Mutating a minibinder against a bacterial sugar acetyltransferase

The target was UDP-N-acetylbillosamine N-acetyltransferase from Fusobacterium perfoetens, or possibly a single domain of it.

Target sequence: MDHDCVIADYTHISIGAHVAGTVNIGECTWIGAGAIVCNNLSICAECMIGAGALVLRNIIDSGTYIGVPAKLKE

The site lay across several loops and was covered by a helical minibinder of 89 residues.

Starting binder sequence: PIKLSKKQKKQLREILQVFVEGDNYDLLAAFFKKYLPEEEAERLTARFRRIYRSYGGKIDEAIEKMLEVLEEMAESSPELRRMLDAVGQ

Predicted structure:
Amino acid sequence: MDHDCVIADYTHISIGAHVAGTVNIGECTWIGAGAIVCNNLSICAECMIGAGALVLRNIIDSGTYIGVPAKLKE
Amino acid sequence: PIKLSKKQKKQLREILQVFVEGDNYDLLAAFFKKYLPEEEAERLTARFRRIYRSYGGKIDEAIEKMLEVLEEMAESSPELRRMLDAVGQ
């Protein structure tokens, strides 16, 4: 478990997900199985991070993000 | 022949810069372990750490060497090819 994370209400971090240090996760955001969230990032509320996604950058717009690296799904 | 596309190289440079510049080799290993056996993932991670150190902090040059290593290994590793194919998807 990495230090200095702020995890808001109604979040879900799925099995095998790796959330690095100093990450802020907004409410109602889901981190998919096996996803990796790099350190020093913020993910806003109401996001779905797809299974296996690699989040390299702050996410400031709610939505579904998938892939390596993670991008907003159209 | 395994040659990374311009798009794959761009995405891999971004990924490697985040892991290497941030001294996040635990994250790099976790990323490799998604595709490679644990021992292979840890060996590759250690190799990349040594590459960065050998370039004395010249991160762009170190990353280019890392890309060459990935291209070389992908010729004989189906697992690594799958990893590289997933990048940019």

Target residues I36, C38, L54, L56, V68 and P69 formed a largely hydrophobic surface, with polar groups supplied by H18, N39, R57 and exposed backbone. The binder met it mainly through helices 1 and 2, helped by the loop between them and the end of helix 5. Every structure and binding effect described here was predicted by computation, not measured. Each candidate was made from, and compared with, the best design so far, called the parent.

The first candidate carried K34N in helix 2, where the lysine lay against target I36 and G52 and hydrogen-bonded to the G52 backbone. The mutation was predicted to stabilize the complex and was kept. The asparagine bonded to the backbone of target G34 instead, and binder A30 came into contact with target H18. A short amide may have suited this loop by reaching its backbone without having to immobilize a long, flexible side chain.

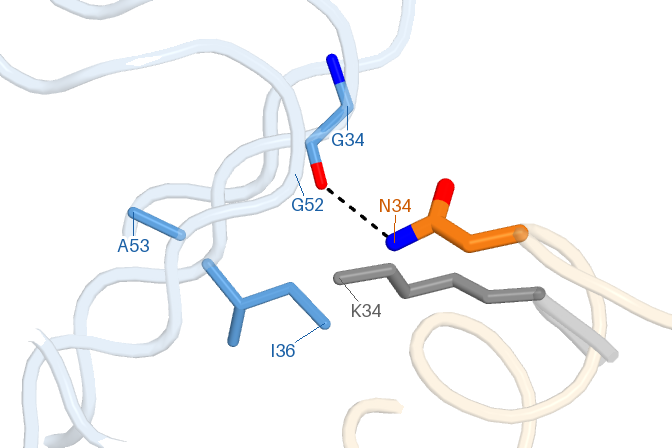
K34N, with the old side chain in gray, the new one in orange, and target G34, I36, G52 and A53 in blue. Here and below, any dashes link polar atoms that lie close in one sampled model; the text counts only contacts that most of the models share.

Next came I63V, at a helix 4 position with no lasting contact with the target. The candidate performed about as well as the parent in silico and was not adopted. The valine made no steady contact either, so the missing carbon probably mattered little.

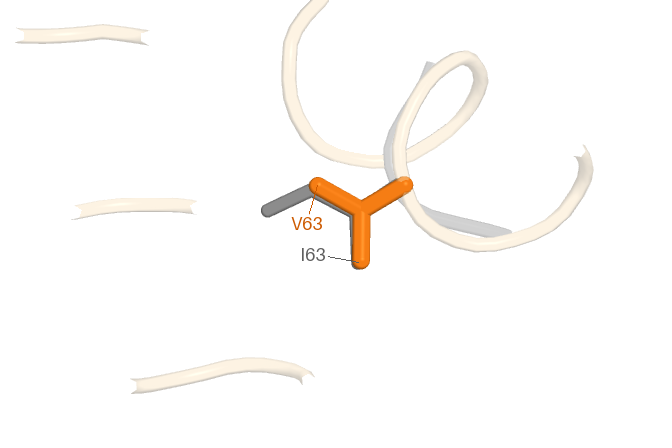
I63V, with no target residue near enough to be drawn.

N34R replaced the asparagine that bonded to the backbone of target G34. This candidate underperformed in silico, and N34 stayed. The arginine rested against target G52 without making the hydrogen bond. Like lysine, it may have been too long and flexible to engage this loop well.

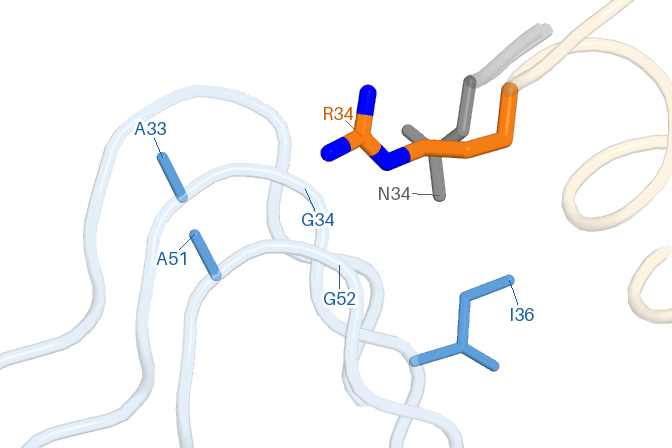
N34R beside target A33, G34, I36, A51 and G52.

E14L, L27V and F31T were tried together. In helix 1, E14 had touched target L56 and formed a salt bridge with R57. In helix 2, L27 had met target A20 and I36, and F31 had covered target I36 and V68. The set was predicted to destabilize the complex and was dropped. L14 had no steady partner, V27 shifted to target C38, and T31 only grazed target I36 and L54. Binder V18 also lost target C38, and binder N24 lost its hydrogen bond to target N39. Reduced hydrophobic cover and lost polar pairings could both have contributed.

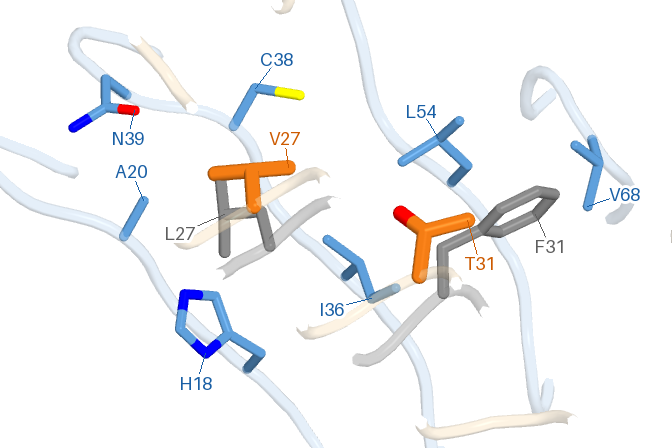
L27V and F31T among target residues including A20, I36, C38, L54 and V68.

I15F changed a helix 1 isoleucine that sat against target L54 and P69. It underperformed in silico, so I15 was retained. The phenylalanine kept L54 but traded P69 for L56, suggesting that a flat ring fitted this hydrophobic patch less well than a smaller, branched side chain.

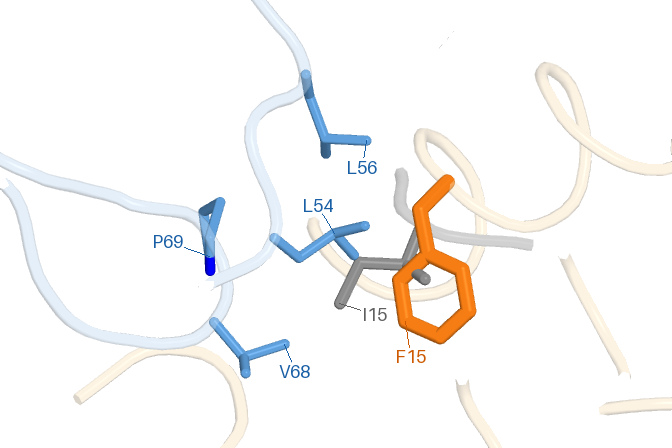
I15F with target L54, L56, V68 and P69.

Another candidate combined E14D, L27I and A86V. Binder E14 had engaged target L56 and R57, L27 had touched target A20 and I36, and A86 in helix 5 had just brushed target V68. Predicted stability was essentially unchanged, and the parent stood. The shorter D14 lost steady contact, I27 met target A20 and C38, and V86 settled against V68. Gains may have offset losses, or each effect may simply have been small.

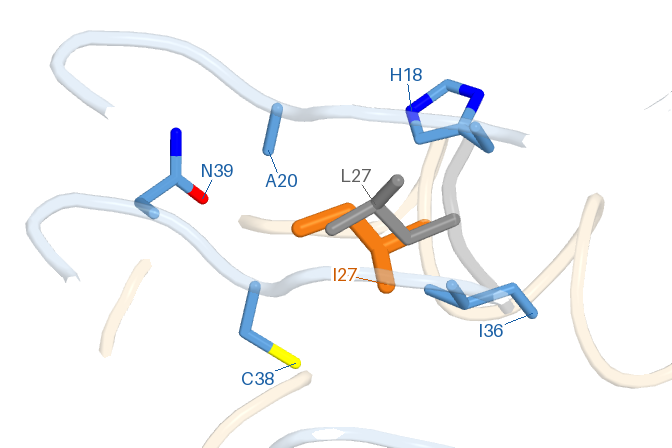
L27I near target H18, A20, I36, C38 and N39.

G88R added a side chain near the end of helix 5, where the glycine backbone hydrogen-bonded to the backbone of target V68. It made no appreciable difference in silico and was not kept. The bond disappeared and the arginine only skimmed V68, which suggested that this bond was dispensable.

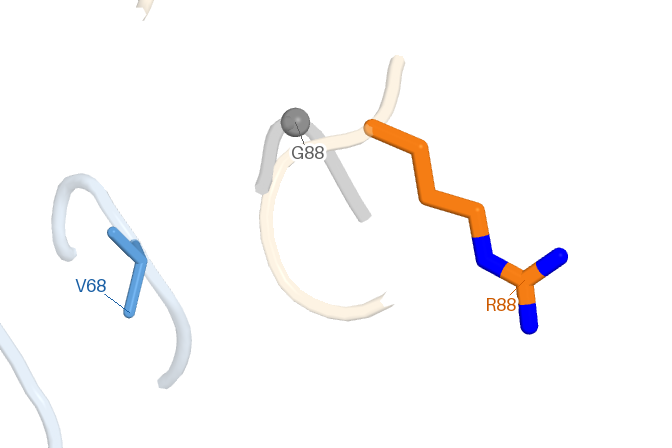
G88R next to target V68.

F31S altered only the helix 2 residue that covered target I36 and V68. The mutation was predicted to destabilize the complex and was discarded. Like threonine before it, serine made only glancing contact with target I36 and L54. This time the change was isolated, supporting the inference that position 31 needed hydrophobic bulk.

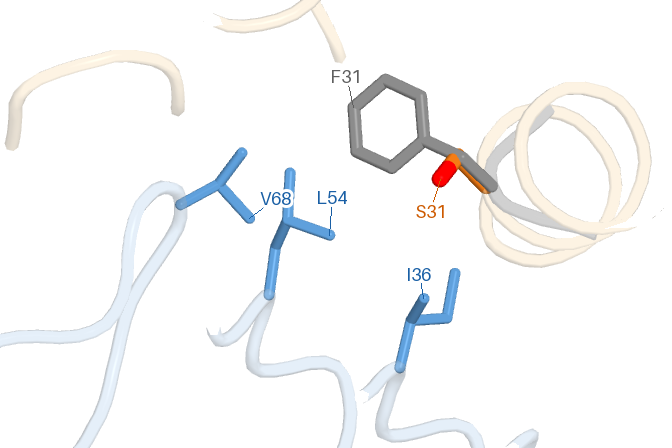
F31S facing target I36, L54 and V68.

Its neighbor was changed in A30G, which removed the methyl group resting on target H18. The candidate underperformed in silico, and alanine remained. Glycine scarcely reached target H18 and I36. The cost could have come from that weaker contact, from glycine's tendency to loosen helices, or from both.

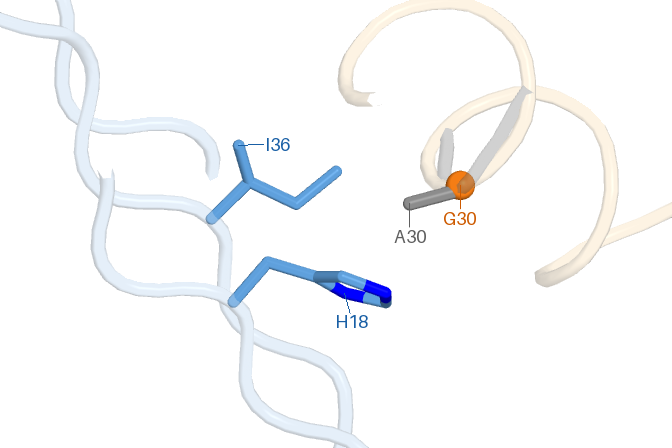
A30G with target H18 and I36.

F19L, N24E and F31L were then combined. F19 in helix 1 had touched target L54, N24 in the loop had hydrogen-bonded to target N39, and F31 had covered target I36 and V68. This candidate outperformed the parent in silico and replaced it. L19 only brushed target C38, while E24 and L31 preserved their predecessors' contacts. Binder I15 and V87 gained target V68 and binder A30 gained target I36, although binder V18 lost C38. Exchanging rings for leucines may have let the helices settle more closely, but no single mutation could be credited.

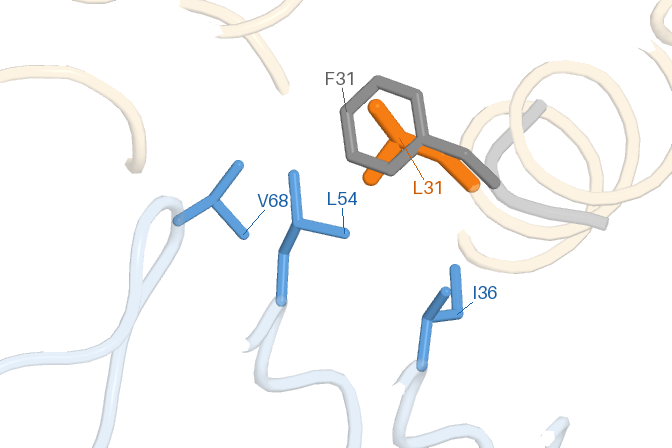
F31L against target I36, L54 and V68.

The following candidate carried V18Q, L19D and N34Y. Binder V18 had rested on target L56, L19 had grazed target C38, and N34 had touched target G34 and bonded to its backbone. Together the mutations were predicted to destabilize the complex severely, and none was kept. The binder could not be placed reliably, so its new contacts were unknown. Polar groups beside a hydrophobic surface and a bulky ring at position 34 were both plausible causes.

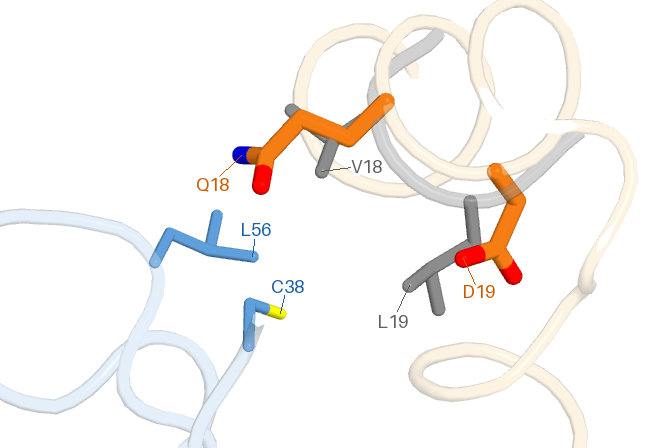
V18Q and L19D, laid onto the parent's pose, with target C38 and L56.

L27T put a small polar residue where leucine had contacted target I36 and C38. It outperformed the parent in silico and was carried forward. The threonine kept C38 and both touched and hydrogen-bonded to target H18. Binder E14 and E24 added close contact with target R57 and N39, respectively, while binder I15, L31 and V87 lost target V68. With both a methyl and a hydroxyl, threonine may have suited this boundary between hydrophobic and polar surface.

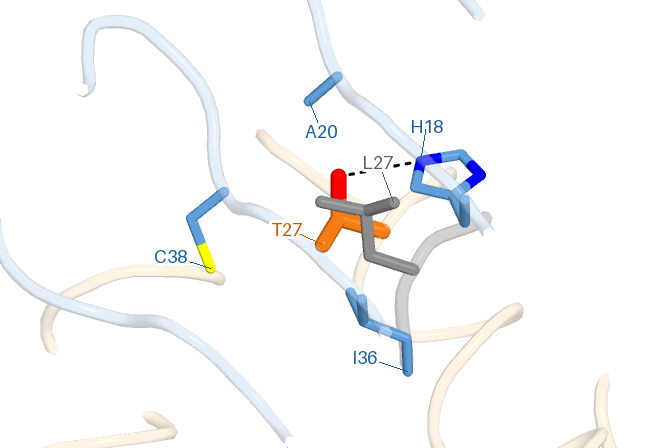
L27T beside target H18, A20, I36 and C38.

A30L, N34H and A86R came as a group. Binder A30 had touched target H18 and I36, N34 had bonded to the target G34 backbone, and A86 had lightly met target V68. The candidate underperformed by a wide margin in silico and was rejected. L30 still touched H18, H34 kept the backbone bond while contacting G34 and I36, and R86 reached target G52, V68 and the A51 backbone. Helix 1 also gained contacts, but binder T27 lost H18 and binder L31 lost I36. Larger side chains may have unseated helix 2, although the contacts alone did not explain so large a drop.

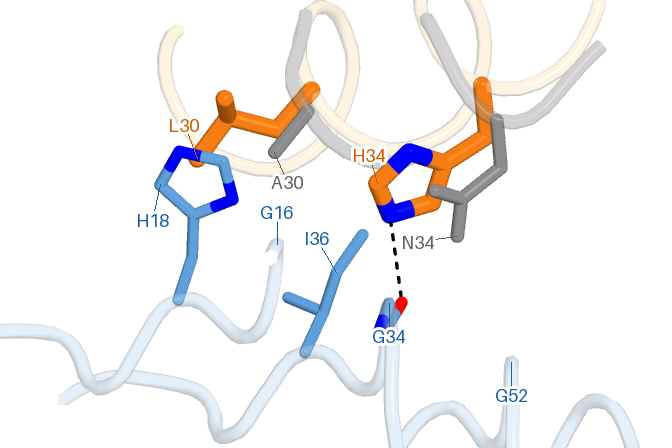
N34H and A30L with target G16, H18, G34, I36 and G52.

A30I changed only the alanine lying against target H18 and I36. It too was predicted to destabilize the complex, and A30 stayed. Isoleucine kept both partners, binder E14 gained a salt bridge to target K71, and binder I15 gained target V68 and P69, but T27 again parted from H18. With glycine also disfavored, position 30 appeared to be a tight spot that suited a methyl group.

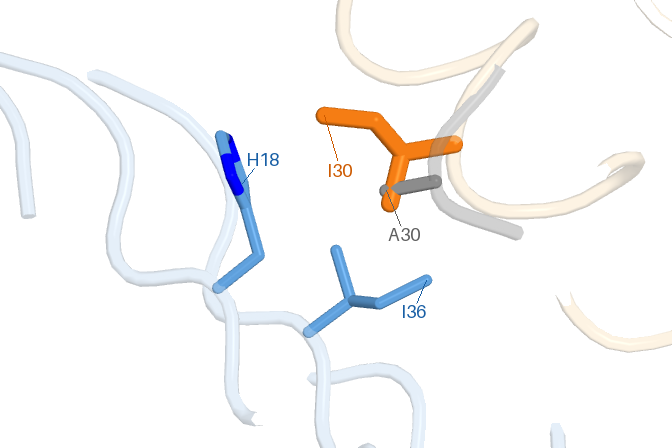
A30I against target H18 and I36.

L19M, E24K and G88L were introduced together. Binder L19 had grazed target C38, E24 had touched and hydrogen-bonded to target N39, and G88 had made its backbone bond with target V68. The combination was predicted to destabilize the complex greatly, leaving the parent in place. M19 contacted target C38 and L54, K24 bonded to the N39 backbone, and L88 kept the V68 bond while reaching target G67 and K71. Binder T27 lost target H18. These contacts did not account for the size of the effect. The charge reversal at position 24 was a possible cause, but it was never tested alone.

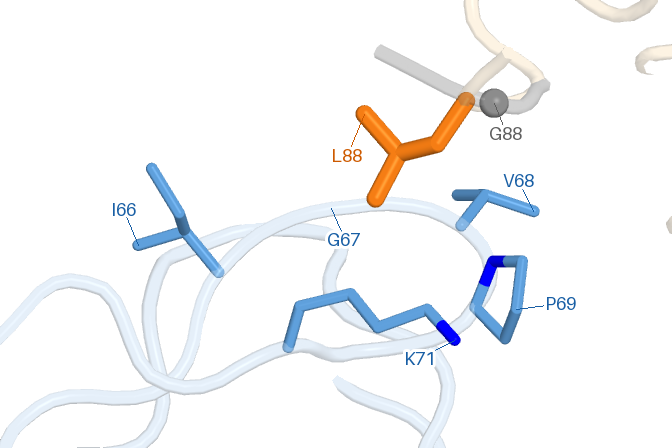
G88L among target I66, G67, V68, P69 and K71.

Another candidate joined Q11N, D23N, F48I and A74G. Q11 in helix 1 had touched target P69, whereas D23 in the loop, F48 in helix 3 and A74 in helix 4 had no steady target contact. It outperformed the parent in silico, and all four mutations were kept. N11 still touched P69, binder I15 regained target V68 and P69, and binder V87 regained V68. Binder G88 lost its backbone bond and T27 lost target H18, so neither interaction appeared essential. Changes within the binder may have adjusted how its helices met the hydrophobic surface, but their effects could not be separated.

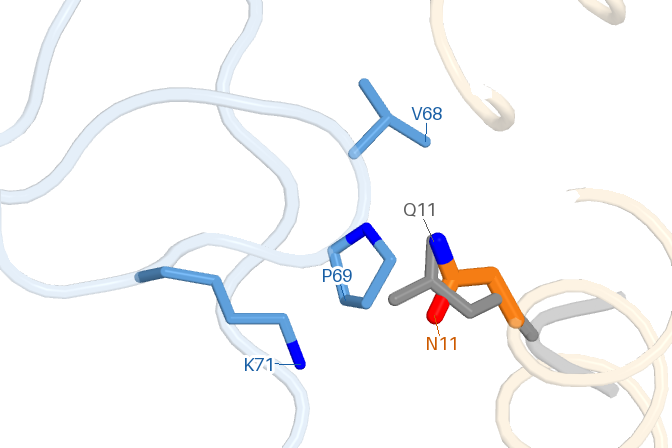
Q11N near target V68, P69 and K71.

That candidate was the best overall. Carrying Q11N, F19L, D23N, N24E, L27T, F31L, K34N, F48I and A74G, it far outperformed the starting design in silico, and its interface was predicted with confidence.

Final binder sequence: PIKLSKKQKKNLREILQVLVEGNEYDTLAALFKNYLPEEEAERLTARIRRIYRSYGGKIDEAIEKMLEVLEEMGESSPELRRMLDAVGQ

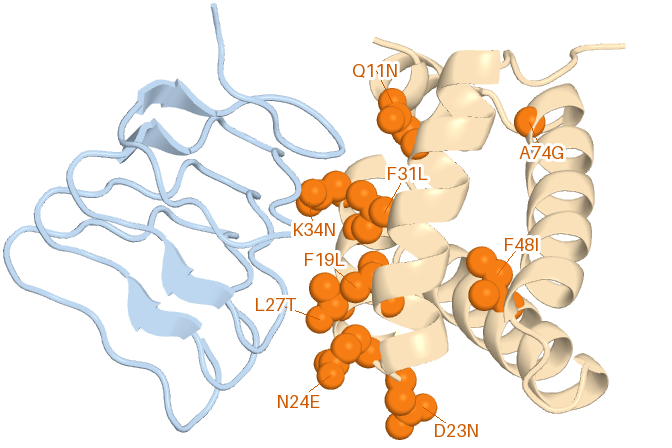
The whole final complex, with the target in pale blue, the binder in pale orange, and side chains that differ from the start as orange spheres.

Against this target, the predictions favored closely fitted hydrophobic side chains flanked by polar contacts. On helix 1, that meant a branched aliphatic I15 over target L54, L56, V68 and P69, supported by V18 on target L56, N11 on target P69, and E14 paired with target R57. On helix 2, it meant alanine at position 30 against target H18 and I36, and a sizable hydrophobic residue such as leucine or phenylalanine at position 31 over I36. Binder V87 added cover for target V68. Around this core, the favored design placed a hydrogen-bonding E24 at target N39, a small T27 beside target C38, and the short amide of N34 at the target G34 backbone.

The predictions disfavored phenylalanine at binder position 15, glycine or a bulky residue at 30, small polar residues at 31, and long basic residues at 34. Polar replacements at 18 and 19 and lysine at 24 were also suspect, though seen only in combinations. Several candidates gained contacts and still underperformed in silico, so the fit of each side chain appeared to matter more than how much of the target it touched.